User: The target is a DUF2087 domain-containing protein from Priestia.

Target sequence: MYIDKYQISEEEIKKVLNIYFKEERLIQIPKKEKKRVIILLYISRKFQKNTYYTEKEVNEILKDVFEDFVMIRRYLIDYKFLNRNKEGTKYRVVNI

Starting antibody Fv, numbered sequentially along each chain: VH: QVQLVQSGAEVKKPGASVKVSCKASGYTFTDNFLNWMRQAPGQGLEWMGWIYLSNATATYADKFQGRVTFTLDTSISTAYMELSRLRSDDTAVYYCARGGTKKSRPGIYWGQGTLVTVSS VL: DVVMTQSPLSLPVTLGQPASISCRSSQSLLGTKGKNYLHWYLQKPGQSPQLLIYLASNRASGVPDRFSGSGSGTDFTLKISRVEAEDVGVYYCMQGMYKPRTFGQGTKLEIK

In silico complex, binder last:
């Protein structure tokens, strides 16, 4: 997994989350991939395990996080924090 | 100092609508979330949604989407909750509660509750 | 929806004795600033709920110091060091992190 690739410590996670979030909203998407993986890991926790979501439901969760929620949704898929079916009608959290 | 006063008890028939008011005193409608909750007789609390007081943007729990509407009349510092197509299982005490400026802040000041009874 | 599970649901207590109520969340309530978005309410008979504890461990204004909250992530506890007659009512935990906001089932505290 991407987390294992970067050997991310608990202290580093706390530091990045403290810097990049204000009032539980993401201020900006980190340019460095390691930091981006950290914020995506945190955001993925907003989804319940063993639950399927429609795209609208995913968007509603992500709208509370960041203005460009579509970009966050794409990152969550690309980084394998979310999985979706071929039609894009069902989403679920993956191995978090 | 902050006080929320709700409208009186109501008796309704199935299929009707009810509109509960929640009047604020001791503060101006500002950057706060006003929550709506209900509690069926002998049951626990259920969150219905909230309205952001500065721009009247409402968020509804999915269970109530399509049946509930939150509105504001800022000129008289009053919020309204209207629930339509009432069923007997909508019998409950309905509460308004003022939260903080953040969505995650809890309701601190609660109205006294409004009993809505739905019976044929 | 995030499920909030309270234990016990009924809590008979002798006056002056301690009481403890557990609350579990189906999802972590730990936020980005290390705060846990878990709140405790007391609903006394015939009254509206009143806030006791916010953000897991902070007492609301006017709440006696015999009330304390603890826990993190998914497991939380409300403790009353010495139960008084005025403490009778139903205690609810509520999570303030996820939409919709959800409450535990309630714990009815009674004096034996």

Reply: The structures and binding effects here are all inferred by computation, not measured.

User: What does VL Gly31Ala do?

Reply: The starting design has no reliable pose, so Gly31 has no assignable contacts. The variant is predicted to bind more weakly. It also lacks a pose, leaving the loss unexplained.

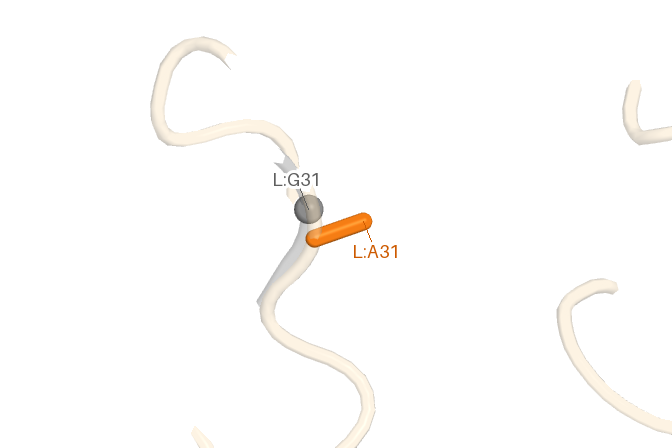
VL Gly31Ala, with the old binder overlaid on the new pose, the old side chain gray and the new orange; target residues, blue in close-ups, are too distant to appear. Dashes in these pictures mark polar contacts in a single prediction; the description keeps to bonds found in a majority of the models.

User: What about VH Thr57Ala with VL Thr32Ser and Arg101Gln?

Reply: Again, the original contacts are unknown. Together these are predicted to diminish binding, and no trustworthy pose shows why. The starting design stays.

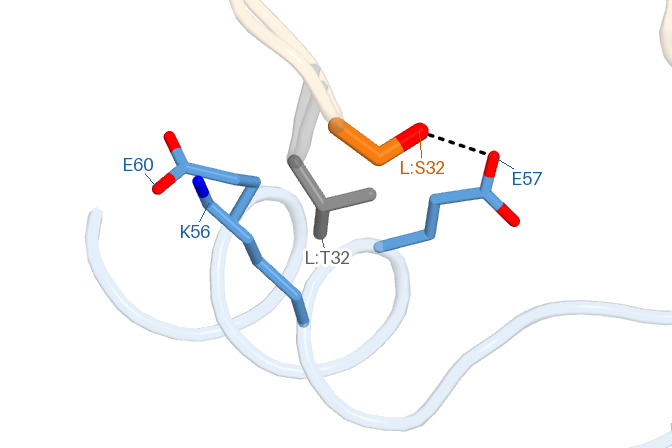
VL Thr32Ser, with the old binder overlaid on the new pose, and target Lys56, Glu57 and Glu60.

User: And VH Lys102Tyr?

Reply: This CDR-H3 lysine has no established partner. By the model, the variant is less likely to bind and is dropped, its placement too uncertain to suggest a reason.

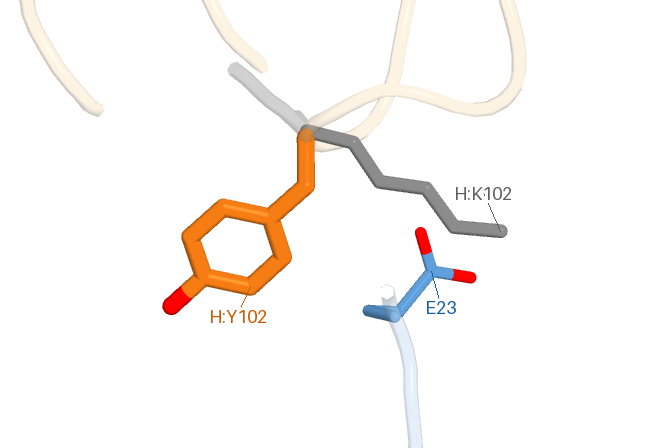
VH Lys102Tyr with target Glu23.

User: What happens with VL Met97Phe?

Reply: Met97, in CDR-L3, likewise has no defined contacts. This variant is predicted to bind more tightly and becomes the best design so far. A credible pose appears, with Phe97 against the target's helical Tyr42, Arg45 and Lys46. A rigid ring probably fits the tyrosine and the long carbon stems of the basic residues better than flexible methionine does.

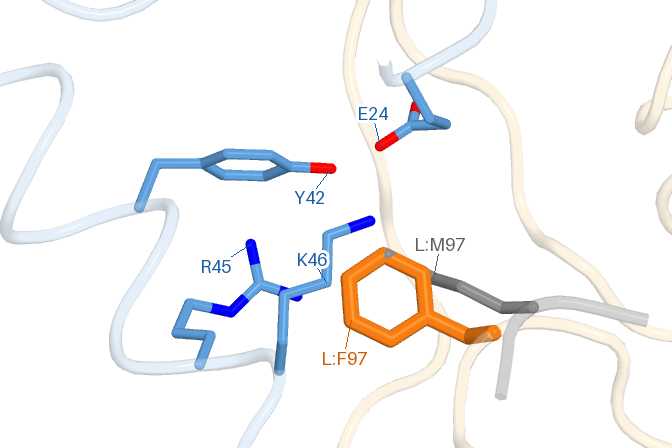
VL Met97Phe with target Glu24, Tyr42, Arg45 and Lys46.

User: How does VH Tyr52Gln compare?

Reply: Tyr52, in CDR-H2, has no consistent target contact here. Predicted binding is about unchanged. Glutamine finds no partner either, which may explain the tolerance, and tyrosine stays.

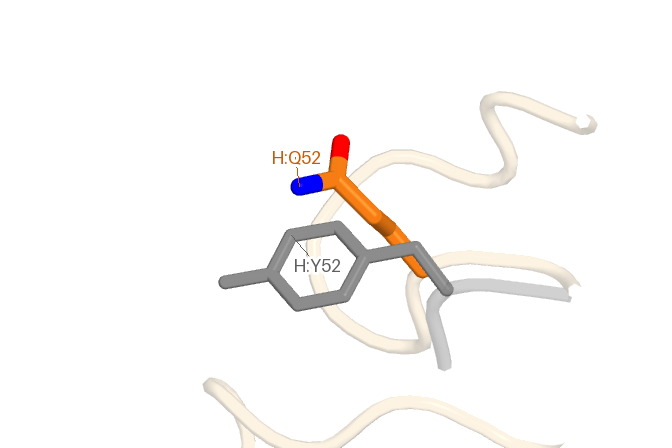
VH Tyr52Gln, with no target residue near enough to draw.

User: What about VH Thr57Val with VL Thr32Ser and Phe97Met?

Reply: VH Thr57 has no steady partner, while VL Phe97 occupies its helical patch. VL Thr32, in CDR-L1, nestles against target Leu17, Phe21 and Tyr42, hydrogen-bonding to Glu24 and Tyr42 through its backbone and to Glu24 through its hydroxyl. The variant is predicted to bind far more weakly and is discarded. The pose becomes unreliable, plausibly from losing the ring, though this step doesn't isolate that.

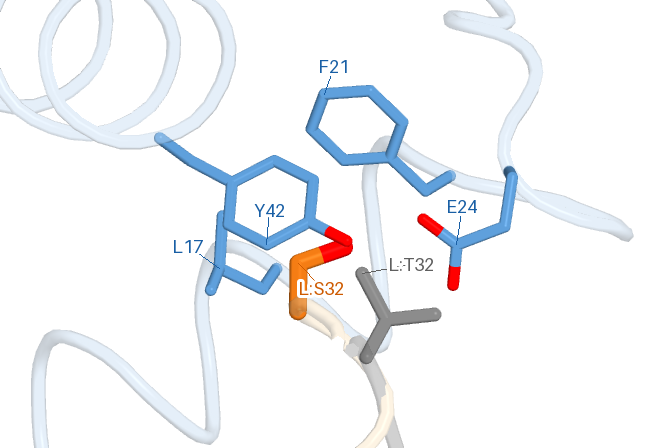
VL Thr32Ser, overlaid on the earlier pose, with target Leu17, Phe21, Glu24 and Tyr42.

User: And VH Ala58Thr?

Reply: Ala58, in CDR-H2, makes no lasting contact. The model finds the variant about as likely to bind. Threonine doesn't engage the target either, and alanine remains.

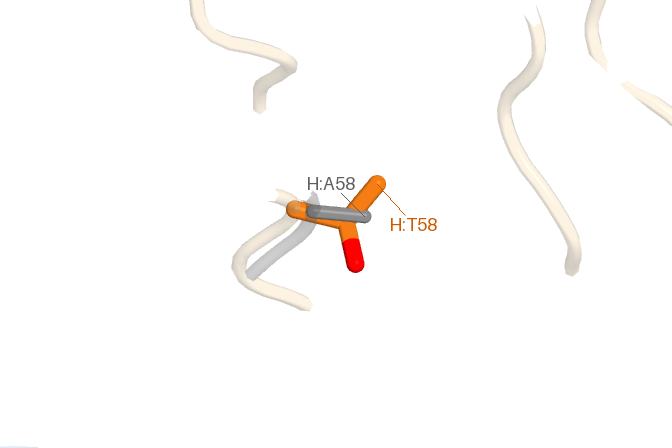
VH Ala58Thr, with no target residue within drawing range.

User: What do VH Phe33Tyr and Gly99Glu do with VL Thr32Ser?

Reply: Of the old residues, only Thr32 steadily touches the target, around Phe21 and Glu24. The combination is predicted to diminish binding and isn't kept. Ser32 retains the hydrogen bonds but loses Leu17, and the VH replacements gain nothing. VL Lys33 also loses its backbone bond to target Asn18, and VL Lys35 its salt bridge with Glu23. Threonine's methyl may help seat the loop, but the VH substitutions could contribute.

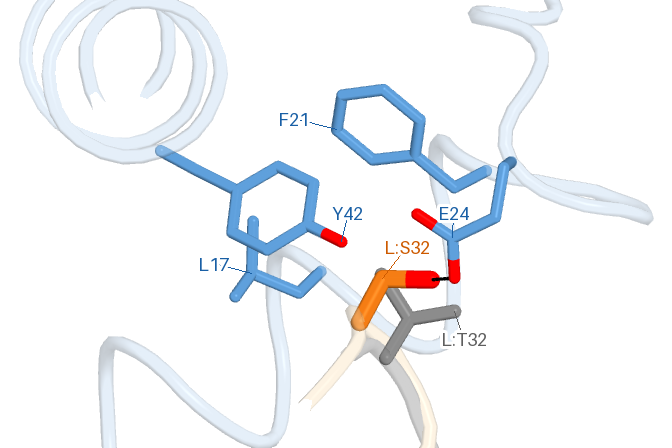
VL Thr32Ser with target Leu17, Phe21, Glu24 and Tyr42.

User: How about VH Phe33Arg and Lys102Ser with VL Leu30Phe?

Reply: Phe33 has no regular partner, Lys102 rests against target Glu23, and Leu30's backbone bonds to target Arg45. This set is predicted to boost binding and is carried forward. Ser102 hydrogen-bonds to Glu23, Phe30 keeps the backbone bond, and Arg33 stays unengaged. Elsewhere, VH Tyr52 gains a hydrogen bond to target Asp64, while VL Lys99 gains a salt bridge with Asp64 and a bond to Glu60's backbone. That wider polar network may explain the gain, though no single substitution can be credited.

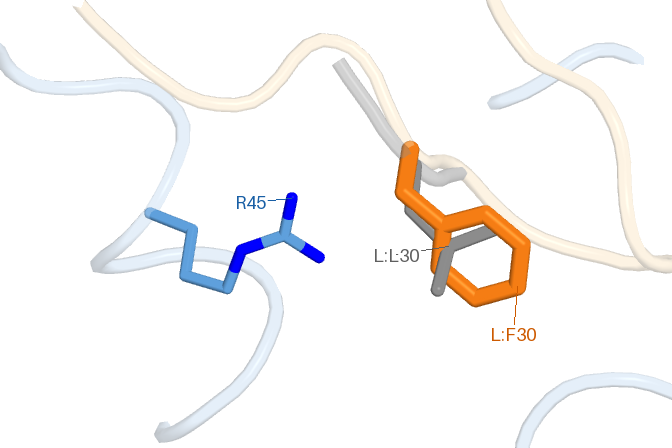
VL Leu30Phe with target Arg45.

User: What comes of VH Ala58Thr and Thr101Glu with VL Gly34Asp?

Reply: None of the old residues consistently meets the target. By the model, the variant is more likely to bind, making it the best design so far. Asp34 forms a salt bridge with target Lys14, Thr58 grazes Glu60, and Glu101 finds no partner. The new charge pair is a plausible cause, although it isn't tested alone.

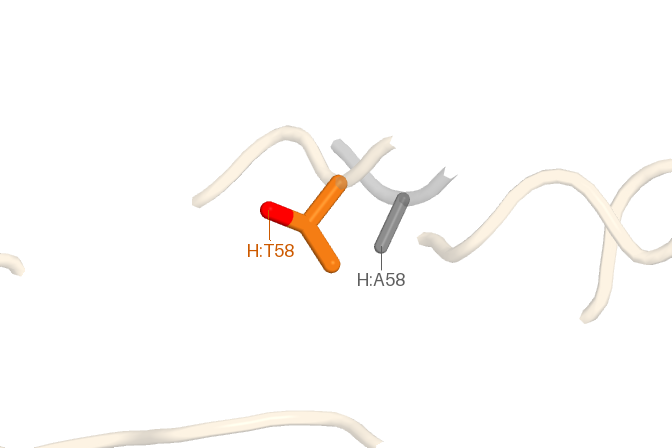
VH Ala58Thr, with no target residue close enough to show.

User: And VL Gln27Trp?

Reply: Gln27, in CDR-L1, lies against target Gln48 and hydrogen-bonds to Lys49's backbone. Tryptophan is predicted to diminish binding, so glutamine stays. The ring touches Lys49 without that bond. VL Val2 and Lys99 lose backbone bonds to Gln48, and VL Thr32 loses its packing against Glu24. The bulky ring probably can't substitute for the slim polar amide.

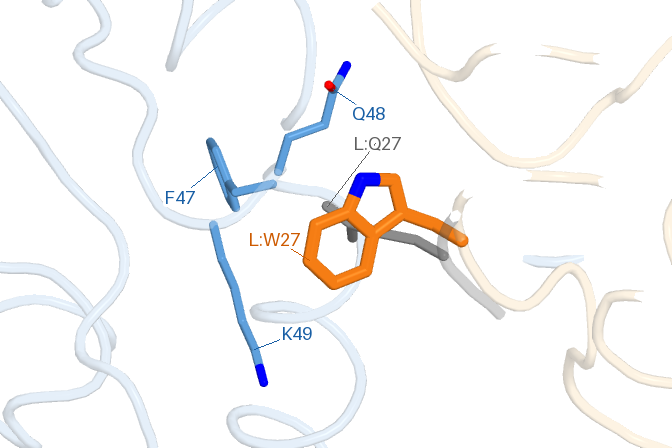
VL Gln27Trp with target Phe47, Gln48 and Lys49.

User: What about VH Ser102Lys and Ser104Ile with VL Phe30Asp?

Reply: Both serines hydrogen-bond to target Glu23, and Phe30's backbone to Arg45. The variant is predicted to bind more weakly and is set aside. Lys102 disengages, Ile104 merely leans on Glu23, and Asp30 keeps the backbone bond. Depriving the carboxylate of hydrogen bonds may be the cost, but the three effects can't be separated.

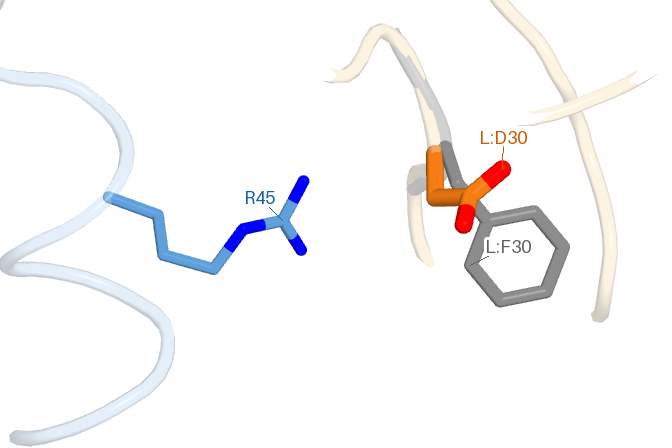
VL Phe30Asp with target Arg45.

User: How does VL Tyr98Arg fare?

Reply: Tyr98, in CDR-L3, rests on target Lys46. With arginine, the design is far less likely to bind, by the model, so tyrosine remains. No dependable pose survives, perhaps because a positive charge replaces a packing ring beside target Arg45 and Lys46.

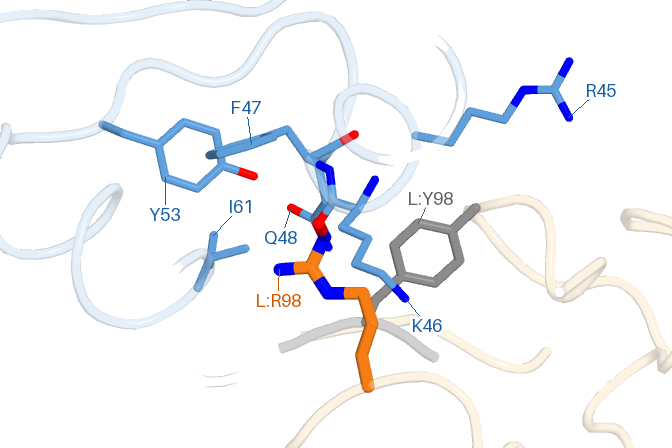
VL Tyr98Arg with target Arg45, Lys46, Phe47, Gln48, Tyr53 and Ile61.

User: And VH Thr58Tyr and Ser104Met with VL Lys33Met?

Reply: Thr58 brushes target Glu60, Ser104 bonds to Glu23, and Lys33 meets Asn18 through packing and a backbone bond. These substitutions are predicted to diminish binding sharply and are dropped. Lost polar contacts or added bulk could be responsible, but the pose is too uncertain to tell.

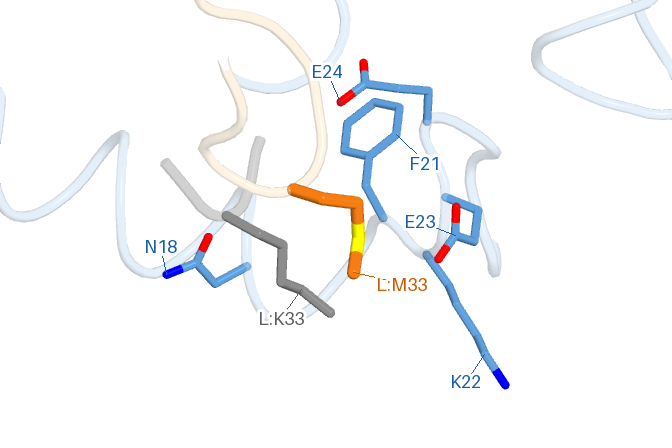
VL Lys33Met, overlaid on the earlier pose, with target Asn18, Phe21, Lys22, Glu23 and Glu24.

User: What about VH Ser102Asn with VL Asp34Gly and Phe97Met?

Reply: Ser102 bonds to target Glu23, Asp34 pairs with Lys14, and Phe97 covers Tyr42, Arg45 and Lys46. The variant is predicted to bind much more weakly and isn't retained. It has no convincing pose, like the earlier designs carrying Met97.

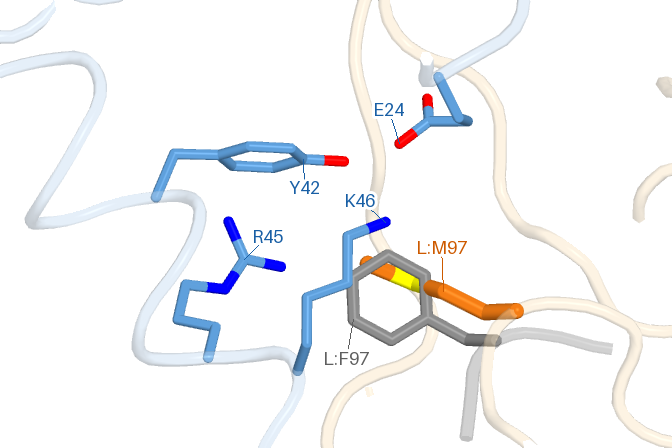
VL Phe97Met with target Glu24, Tyr42, Arg45 and Lys46.

User: What if VL Thr32Ser accompanies Asp34Gly and Phe97Met instead?

Reply: Thr32 touches target Leu17, Phe21, Glu24 and Tyr42, and the others sit as just described. The model makes this variant far less likely to bind, leaving the best design so far unchanged. Again the pose is unresolved. Since an earlier Ser32 variant holds its pose, as do designs with Gly34, Met97 is the likeliest cause.

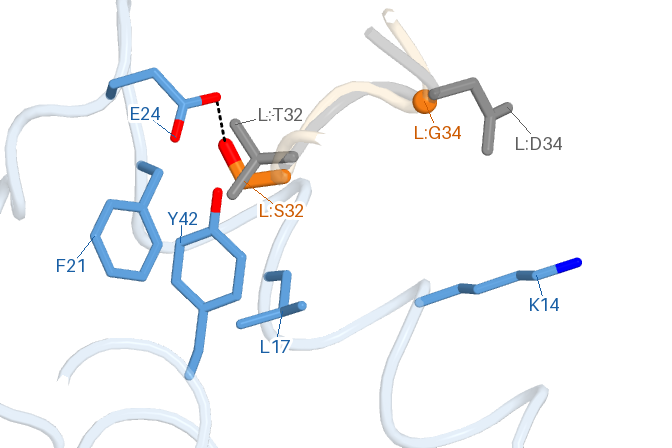
VL Thr32Ser and Asp34Gly with target Lys14, Leu17, Phe21, Glu24 and Tyr42.

User: How about VH Ser102Lys with VL Phe30Tyr and Pro100Asn?

Reply: Ser102 bonds to target Glu23, Phe30's backbone bonds to Arg45, and Pro100 skims Gln48. This variant is predicted to bind more tightly and is kept. Tyr30 preserves the backbone bond, but Lys102 and Asn100 have no steady partners, and VL Lys99 loses its backbone bond to Gln48. The contacts don't explain the gain.

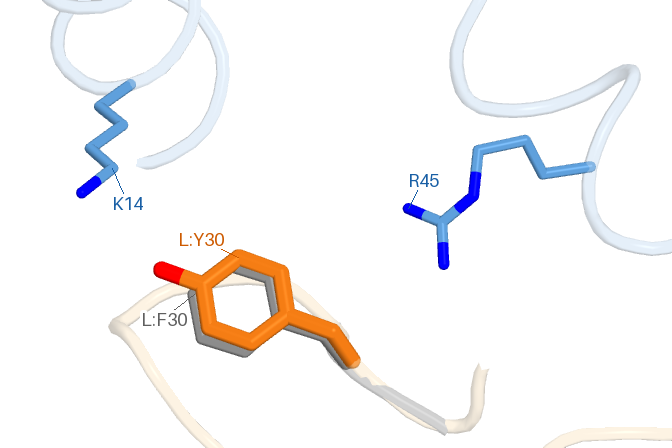
VL Phe30Tyr with target Lys14 and Arg45.

User: Which design is best overall?

Reply: The one from that step: VH: QVQLVQSGAEVKKPGASVKVSCKASGYTFTDNRLNWMRQAPGQGLEWMGWIYLSNATTTYADKFQGRVTFTLDTSISTAYMELSRLRSDDTAVYYCARGGEKKSRPGIYWGQGTLVTVSS VL: DVVMTQSPLSLPVTLGQPASISCRSSQSLYGTKDKNYLHWYLQKPGQSPQLLIYLASNRASGVPDRFSGSGSGTDFTLKISRVEAEDVGVYYCMQGFYKNRTFGQGTKLEIK

It carries VH Phe33Arg, Ala58Thr and Thr101Glu, plus VL Leu30Tyr, Gly34Asp, Met97Phe and Pro100Asn. It is predicted to bind far more tightly than the start, with moderate confidence in the interface.

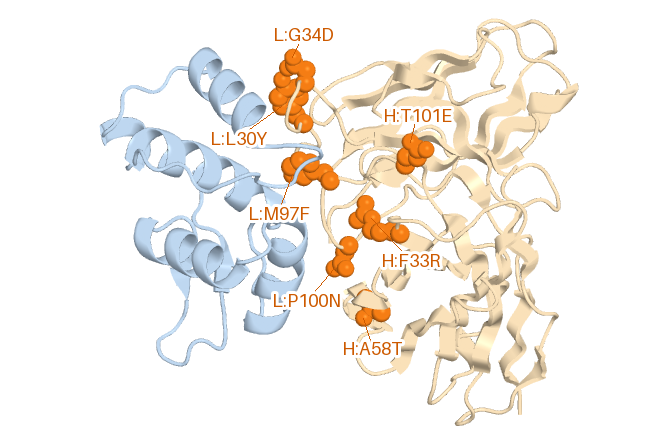
The final complex, with the target pale blue, the binder pale orange and side chains that differ from the start as orange spheres.

User: What does this target want from a binder?

Reply: The predictions favor an interface led by VL, with aromatic rings at 97 and 98 against the target helix bearing Tyr42, Arg45 and Lys46, and glutamine at 27 reaching Lys49's backbone. Single substitutions support all three.

Less directly, they favor VL Thr32 against target Phe21, Glu24 and Tyr42, an acid at VL 34 facing Lys14, and a small hydrogen-bond donor at VH 104 for Glu23. In the modelled complex, VL Lys33, Lys35 and Tyr37 also engage target Asn18, Glu23 and Glu24, respectively. VL 30 bonds through its backbone, and VH 102 accommodates serine or lysine.

The predictions argue against methionine at VL 97, arginine at VL 98 and tryptophan at VL 27. More tentatively, because these appear only in combinations, they disfavor serine at VL 32 and hydrophobic side chains at VH 104.